Q: The target is phosphoenolpyruvate--glycerone phosphotransferase from Thermomicrobium sp.: MVGLVIVSHSAKIAEGTREFALEMVKGVVPIYAVGGVEGDRLGTDVTKILEALQAALAEADDVLVLGDLGSSLLGARTAIELLDERARQRVRISQAALVEGAVIAAIEASVGKSRDEVEAAARQAVSVVKSAL

The starting nanobody, numbered sequentially along its chain: QVQLVESGGRLVQTGGSLRLSCAASGDTSRVKVMGWFRQAPGKEREFVAAIEVRTGSTYYADSVAGRFTISRDNAKNTVALQMNSLKPEDTAIYYCAAIEEDDDDEVTRYWGQGTQVTVSS

A model of the two together, with the target as the first chain:
């Protein structure tokens, strides 16, 4: 089972993306959202990302991380350095678009695809959805 | 470069308390998170606790939650680990760690030399 961790500078963007992805798969995929800092401010917090990673790793064999901007993905890379060695091998960061990628990743994970397949589908989501429109 | 020096490790009895300290020196301006790991004989190094430099948010491994407290003194670039209710399974070399983010989207992890904590029965 592949789980997802959604990282954004905005807690609302992260949670909204999580809710949307879960709606598409009726909650069968572990999906965690993390974003913002104390006081409803925009930003990322490495220890909160670490907490989300550990929660996802407890429910899934492998974890895929999606982010809104490169600085969110940098925060996720920082948090990965705090994981135990075996846990670190189970986490991968994707450069897929956040919303489209999370929805497609959730669908592919829900049907039992591997992490490589889930990530590849997530990366393609932008070119399929938006270029067709 | 960041250099880390731990101190405070020693022999204590089960149920006792101990405070570890880690002093950071060098260019610490890009350090985002500091923390503690430990390595018992024959085991892999495992995460203990972390503190986010900018926000002060903390996270603990389940095995130490409620017993250990990580804190940071920003003025002195030090991180401390207060360890209470110590158990024999807490016996390990404790390592301070710092994680730096640079402008090239690279992450660098620095380690201290370690300090031995031994908890006797």
């Amino acid at each position: 089972m592949v789980g997802l961790v959604i990282v954004s500078h905005s807690a609302k963007i992260a949670e909204g993306t999580r809710e949307f992805a879960l709606e598409m798969v009726k909650g069968v995929v572990p999906i965690y959202a993390v974003g913002g800092v104390e006081g409803d401010r925009l930003g990322t917090d490495v220890t909160k990302i670490l907490e989300a990673l550990q929660a996802a790793l407890a429910e899934a064999d492998d974890v895929l991380v999606l982010g809104d901007l490169g600085s969110s993905l940098l925060g996720a890379r920082t948090a990965i350095e705090l994981l135990d060695e075996r846990a670190r091998q189970r986490v991968r960061i994707s450069q897929a678009a956040l919303v489209e990628g999370a929805v497609i990743a959730a669908i592919e994970a829900s049907v039992g695809k591997s992490r490589d397949e889930v990530e590849a589908a997530a990366r393609q989501a932008v070119s399929v959805v938006k270029s067709a429109l | 470069q960041v250099q880390l020096v731990e101190s405070g490790g020693r022999l204590v009895q089960t149920g006792g308390s101990l405070r570890l300290s880690c002093a950071a020196s060098g260019d610490t301006s890009r350090v985002k998170v500091m923390g503690w790991f430990r390595q018992a004989p024959g085991k892999e190094r495992e995460f203990v606790a972390a503190i986010e430099v900018r926000t002060g948010s903390t996270y603990y491994a389940d095995s130490v939650a409620g017993r250990f407290t990580i804190s940071r003194d920003n003025a002195k670039n030090t991180v401390a680990l207060q360890m209470n209710s110590l158990k024999p399974e807490d016996t390990a070399i404790y390592y301070c760690a710092a994680i730096e983010e640079d402008d090239d989207d690279e992450v660098t992890r620095y380690w201290g030399q370690g300090t031995q904590v031994t908890v006797s029965s």

A: Every structure and binding change here is predicted by computation, not measured.

Q: What do V33->I in CDR1 and S57->K in CDR2 do to complex formation?

A: It is predicted to be strongly disfavoured. In the parent, V33 rests against the target's V46 and L82, and S57 hydrogen-bonds to the target's D45. The variant has no reliable pose. Either larger side chain might crowd the interface, but their effects cannot be separated.

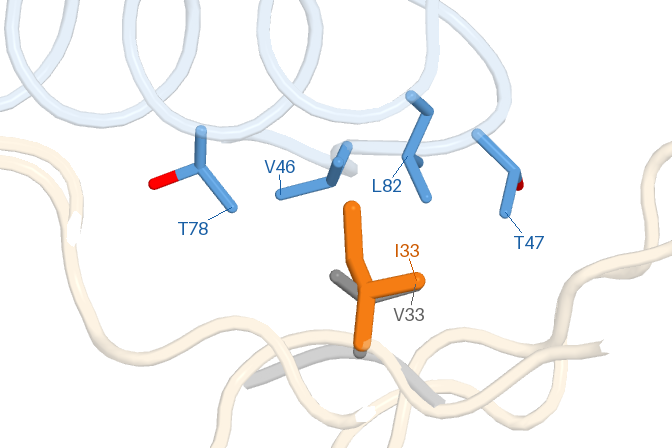
V33->I overlaid on the parent's pose near target V46, T47, T78 and L82, with the old side chain gray, the new one orange and target residues blue. These views use one predicted model apiece and draw its polar contacts as dashes; the text follows the consensus of the predictions, so the two can differ.

Q: With D102->V and R109->H in CDR3, is binding tighter or looser?

A: Much looser, the model predicts, with no dependable pose. D102 has no steady contact to lose, whereas R109 forms a salt bridge with target E81 and hydrogen-bonds to its backbone. Shorter, mostly neutral histidine would struggle to do both, making it the likelier cause.

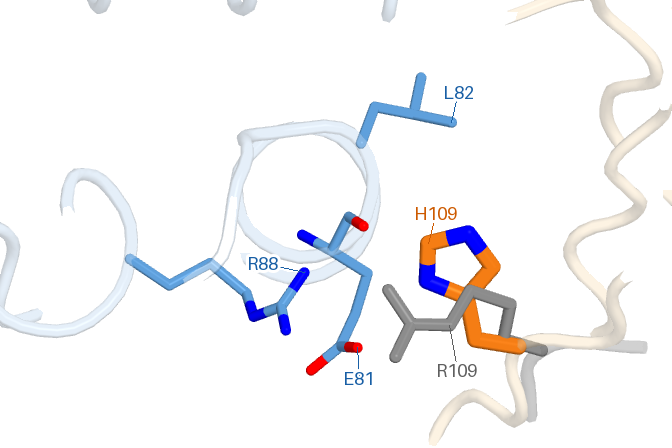
R109->H beside target E81, L82 and R88.

Q: How does the variant with Y59->W and D105->E compare with the parent?

A: Its predicted affinity falls far short. In CDR2, tryptophan covers the same target residues as tyrosine: L50, E51 and Q54. In CDR3, D105's backbone hydrogen bond to target R77 disappears, and glutamate only grazes L74 and R77. Either mutation could be responsible.

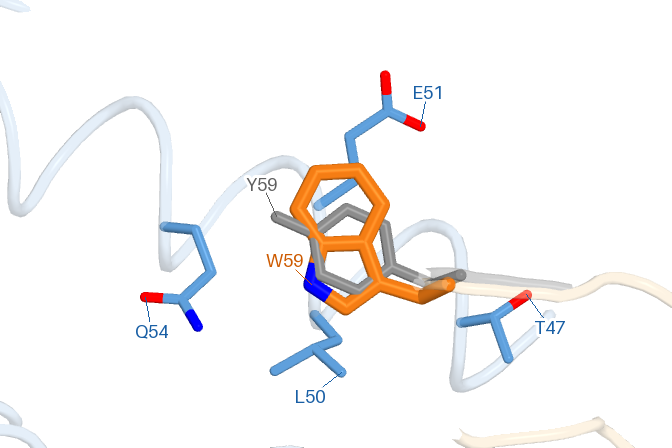
Y59->W beside target T47, L50, E51 and Q54.

Q: Is Y59->F alone a gain or a loss?

A: Neither, by prediction. Phenylalanine keeps those three contacts and adds target T47, while the binder's T55 loses touch with target V37. The tyrosine hydroxyl appears dispensable.

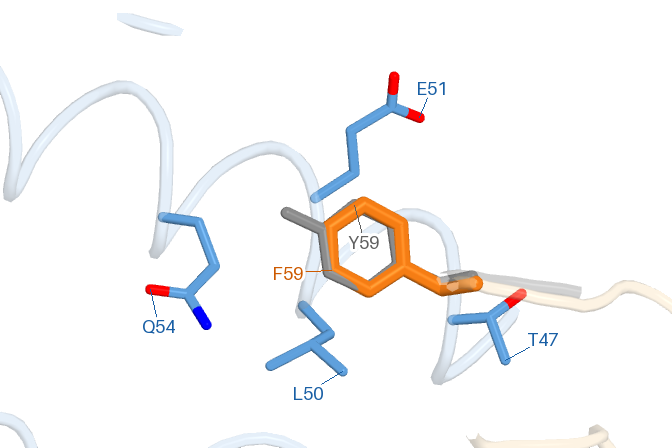
Y59->F beside target T47, L50, E51 and Q54.

Q: How do I51->P in CDR2 and E106->V in CDR3 affect complex formation?

A: It is predicted to be heavily disfavoured. Position 51 only brushes target T47 before and after, position 106 has no steady partner, and the binder's K32 actually gains contacts with target V46 and T78. The contacts don't explain the loss, though proline might distort the backbone supporting CDR2.

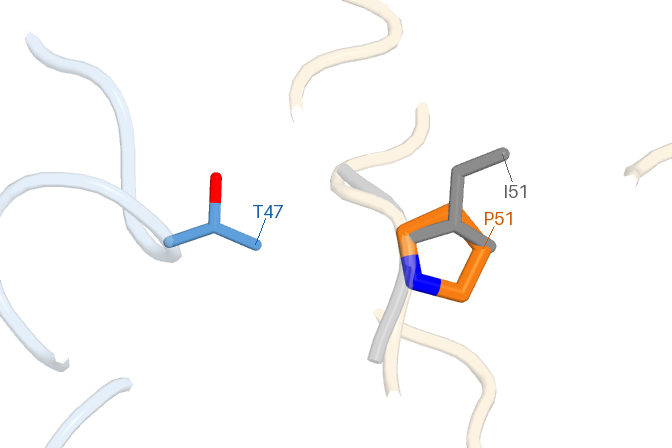
I51->P near target T47.

Q: Does E52->D in CDR2 tighten or loosen binding?

A: It is predicted to tighten it, and this variant becomes the parent. Glutamate lies against target D45 and V46. Aspartate remains near the like-charged D45, but its shorter reach seems to suit a new hydrogen bond to V46's backbone. Elsewhere, the binder's E106 gains a salt bridge with target R77, and V107 reaches target E81.

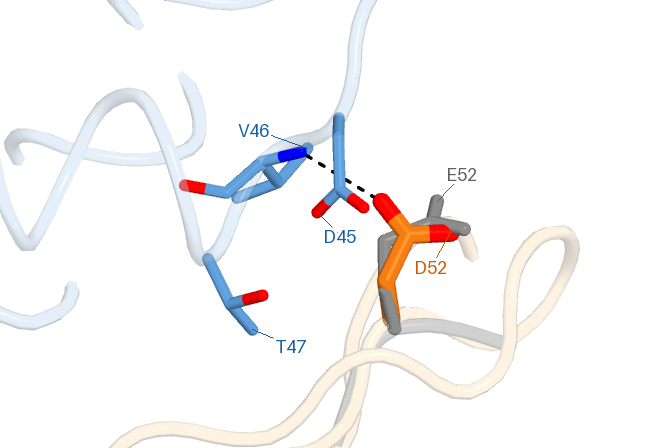
E52->D beside target D45, V46 and T47.

Q: How does D52->F compare with this parent?

A: It falls far below it in predicted affinity, and no trustworthy pose emerges. Phenylalanine removes the repulsion with target D45, but cannot make aspartate's hydrogen bond and is probably too bulky here.

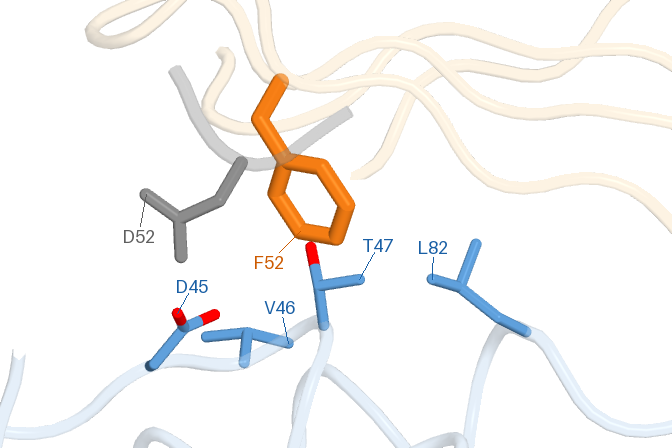
D52->F near target D45, V46, T47 and L82.

Q: Are D52->E and, in CDR3, V107->I together a gain or a loss?

A: A predicted loss. Isoleucine adds target L74 to valine's contacts with R77, T78 and E81. But restoring glutamate gives up the hydrogen bond to target V46, and E106's salt bridge goes too. That reversal could account for the loss without isoleucine being harmful.

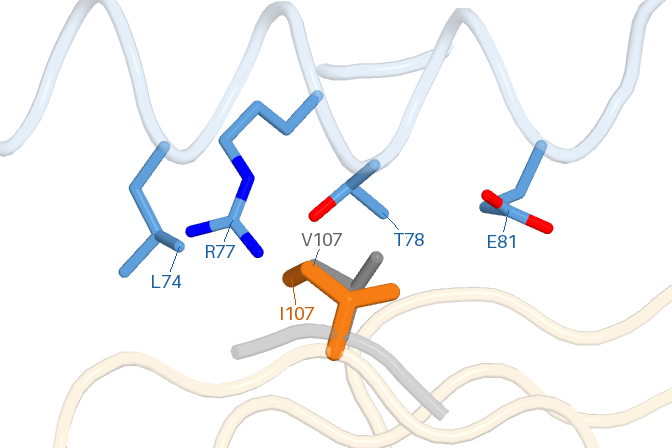
V107->I beside target L74, R77, T78 and E81.

Q: What does Y59->L do to complex formation?

A: It is predicted to leave it about unchanged. Leucine still meets target T47, L50 and E51, but not Q54. The binder also loses F47's contact with target L82 and S57's backbone hydrogen bond to target T47. Position 59 apparently needs no aromatic ring.

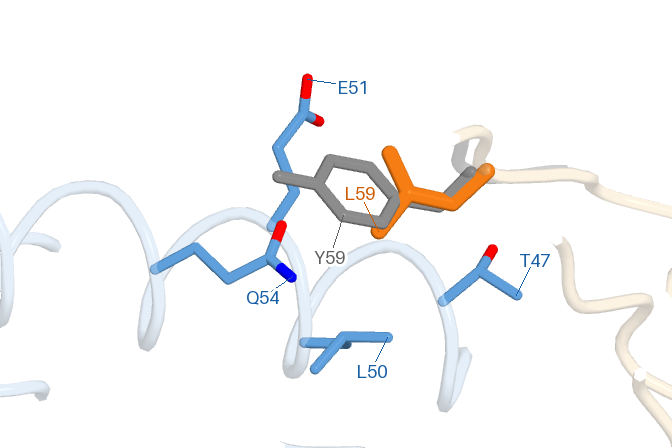
Y59->L beside target T47, L50, E51 and Q54.

Q: Is binding tighter or looser with D105->E alone?

A: Neither; predicted binding is about the same. Both residues touch target L74 and hydrogen-bond to R77 through their backbone, which does not require a particular side-chain length. This points to tryptophan as the trouble in the earlier pairing with Y59->W, although the parent differed then.

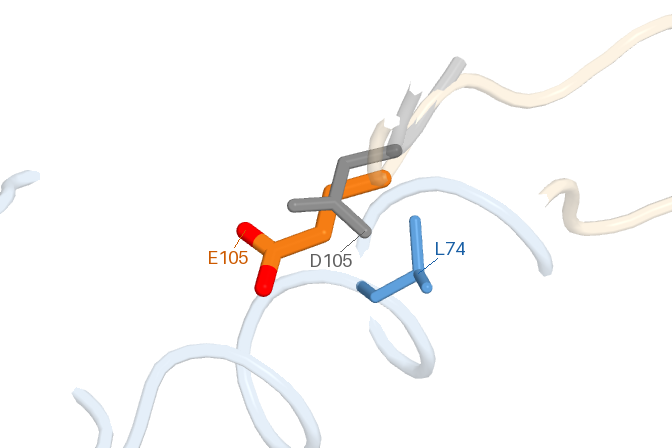
D105->E beside target L74.

Q: How does V33->Y measure up to the parent?

A: It falls far short in the prediction, with no reliable pose. Valine sits against target V46 and L82, where there is probably too little room for a tyrosine ring.

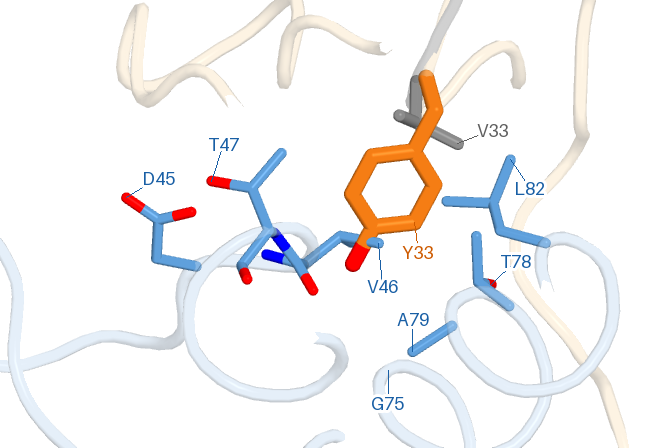
V33->Y overlaid on the parent's pose near target D45, V46, T47, G75, T78, A79 and L82.

Q: Would V33->S with D52->A be a gain or a loss?

A: A large predicted loss, again without a dependable pose. Serine puts a polar hydroxyl where valine meets the target's nonpolar V46 and L82, and alanine cannot make aspartate's hydrogen bond. Either or both may matter.

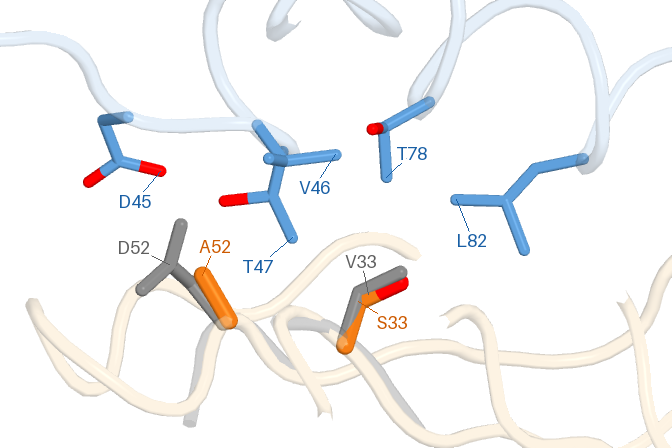
V33->S and D52->A overlaid on the parent's pose near target D45, V46, T47, T78 and L82.

Q: How does Y59->K affect complex formation?

A: It is predicted to have little effect. Lysine lies along target T47, L50 and E51 and hydrogen-bonds to Q54. Its long carbon chain plausibly stands in for the ring, though its charge brings no evident benefit near E51.

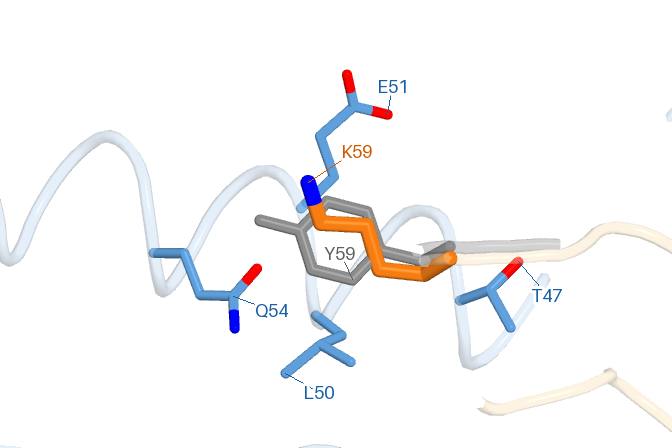
Y59->K beside target T47, L50, E51 and Q54.

Q: With K32->R and V33->A in CDR1, is binding tighter or looser?

A: Tighter, by prediction, so both mutations pass into the new parent. Lysine only skims target T78, whereas arginine lies against V46 and T78 and hydrogen-bonds to the backbone of T44. Alanine touches V46, T78 and L82 only lightly. The binder's D52 gains packing against target V46, while S57's bond to target T47 and E106's salt bridge are lost. The smaller alanine may make room for arginine, but neither can be credited alone.

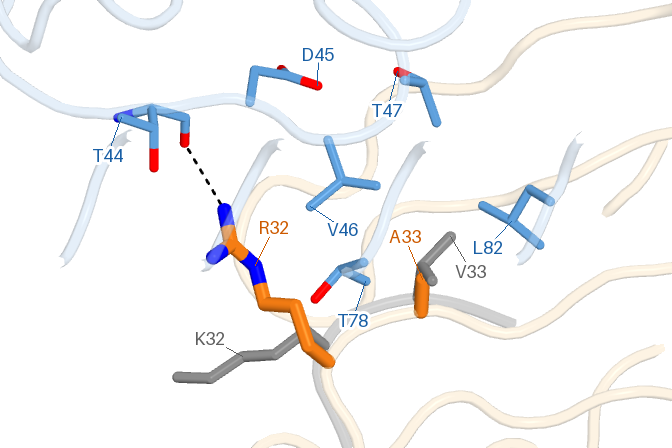
K32->R and V33->A beside target T44, D45, V46, T47, T78 and L82.

Q: How does the variant with R32->Y and D105->G compare with this parent?

A: It falls short in predicted affinity. Tyrosine meets target L74, giving up arginine's contacts with T44, V46 and T78. Glycine keeps the backbone bond to target R77, and R109 gains packing on target E81. Losing arginine is the likelier cause, although glycine could also loosen CDR3.

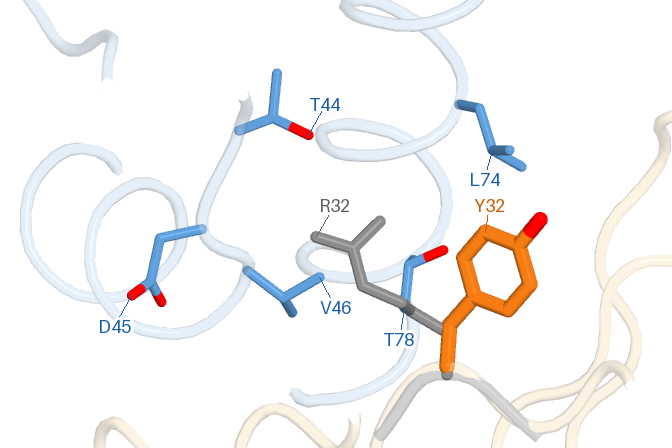
R32->Y near target T44, D45, V46, L74 and T78.

Q: Is E106->Y a gain or a loss?

A: Neither, according to the model. Both side chains merely graze target L74, and this parent already lacks the salt bridge to R77, so little seems to be at stake.

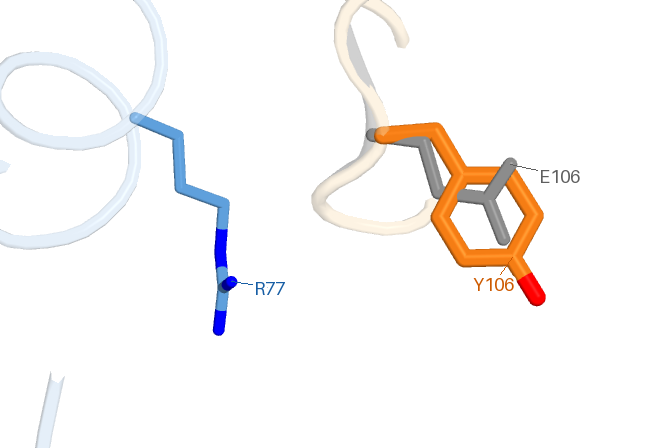
E106->Y near target R77.

Q: Which design is best overall?

A: The one carrying K32->R, V33->A and E52->D. It has a confidently modelled interface and is predicted to bind far better than the starting nanobody: QVQLVESGGRLVQTGGSLRLSCAASGDTSRVRAMGWFRQAPGKEREFVAAIDVRTGSTYYADSVAGRFTISRDNAKNTVALQMNSLKPEDTAIYYCAAIEEDDDDEVTRYWGQGTQVTVSS

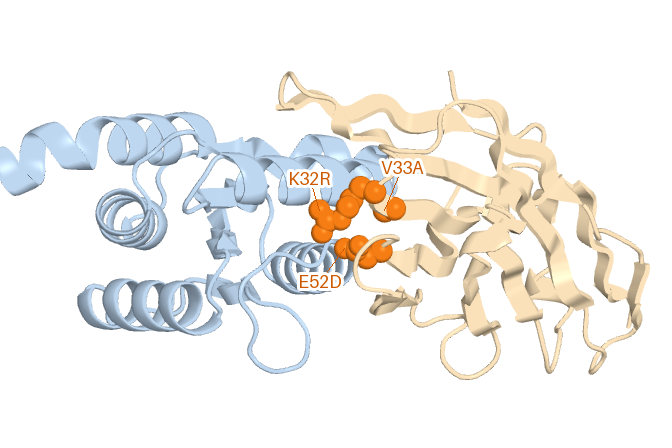
The final complex, with the target pale blue, the binder pale orange and side chains that differ from the start as orange spheres.

Q: What does this target want from a binder?

A: The predictions favour nonpolar cover for the target's L82, supplied by the binder's F37, F47, A50 and I99, with polar contacts around it. On the binder, they favour a short aspartate at 52 to bond to the backbone of target V46, and a long arginine at 32, paired with a small alanine at 33, to reach target T44.

The best design also keeps T55 and S57 hydrogen-bonded to target D45, E101 bonded to target T78, and V107 against target R77, T78 and E81. Salt bridges join its R109 to target E81 and its E44 to target R86. None of these binder positions is tested by a mutation on its own.

Position 59 accepts tyrosine, phenylalanine, leucine or lysine, position 105 either acidic residue, and position 106 glutamate or tyrosine. The predictions argue against aromatic bulk at 33 or 52 and against lengthening 52 to glutamate. Proline at 51, lysine at 57, tryptophan at 59, histidine at 109, tyrosine at 32 and alanine at 52 are also suspect, though each appears only alongside another mutation.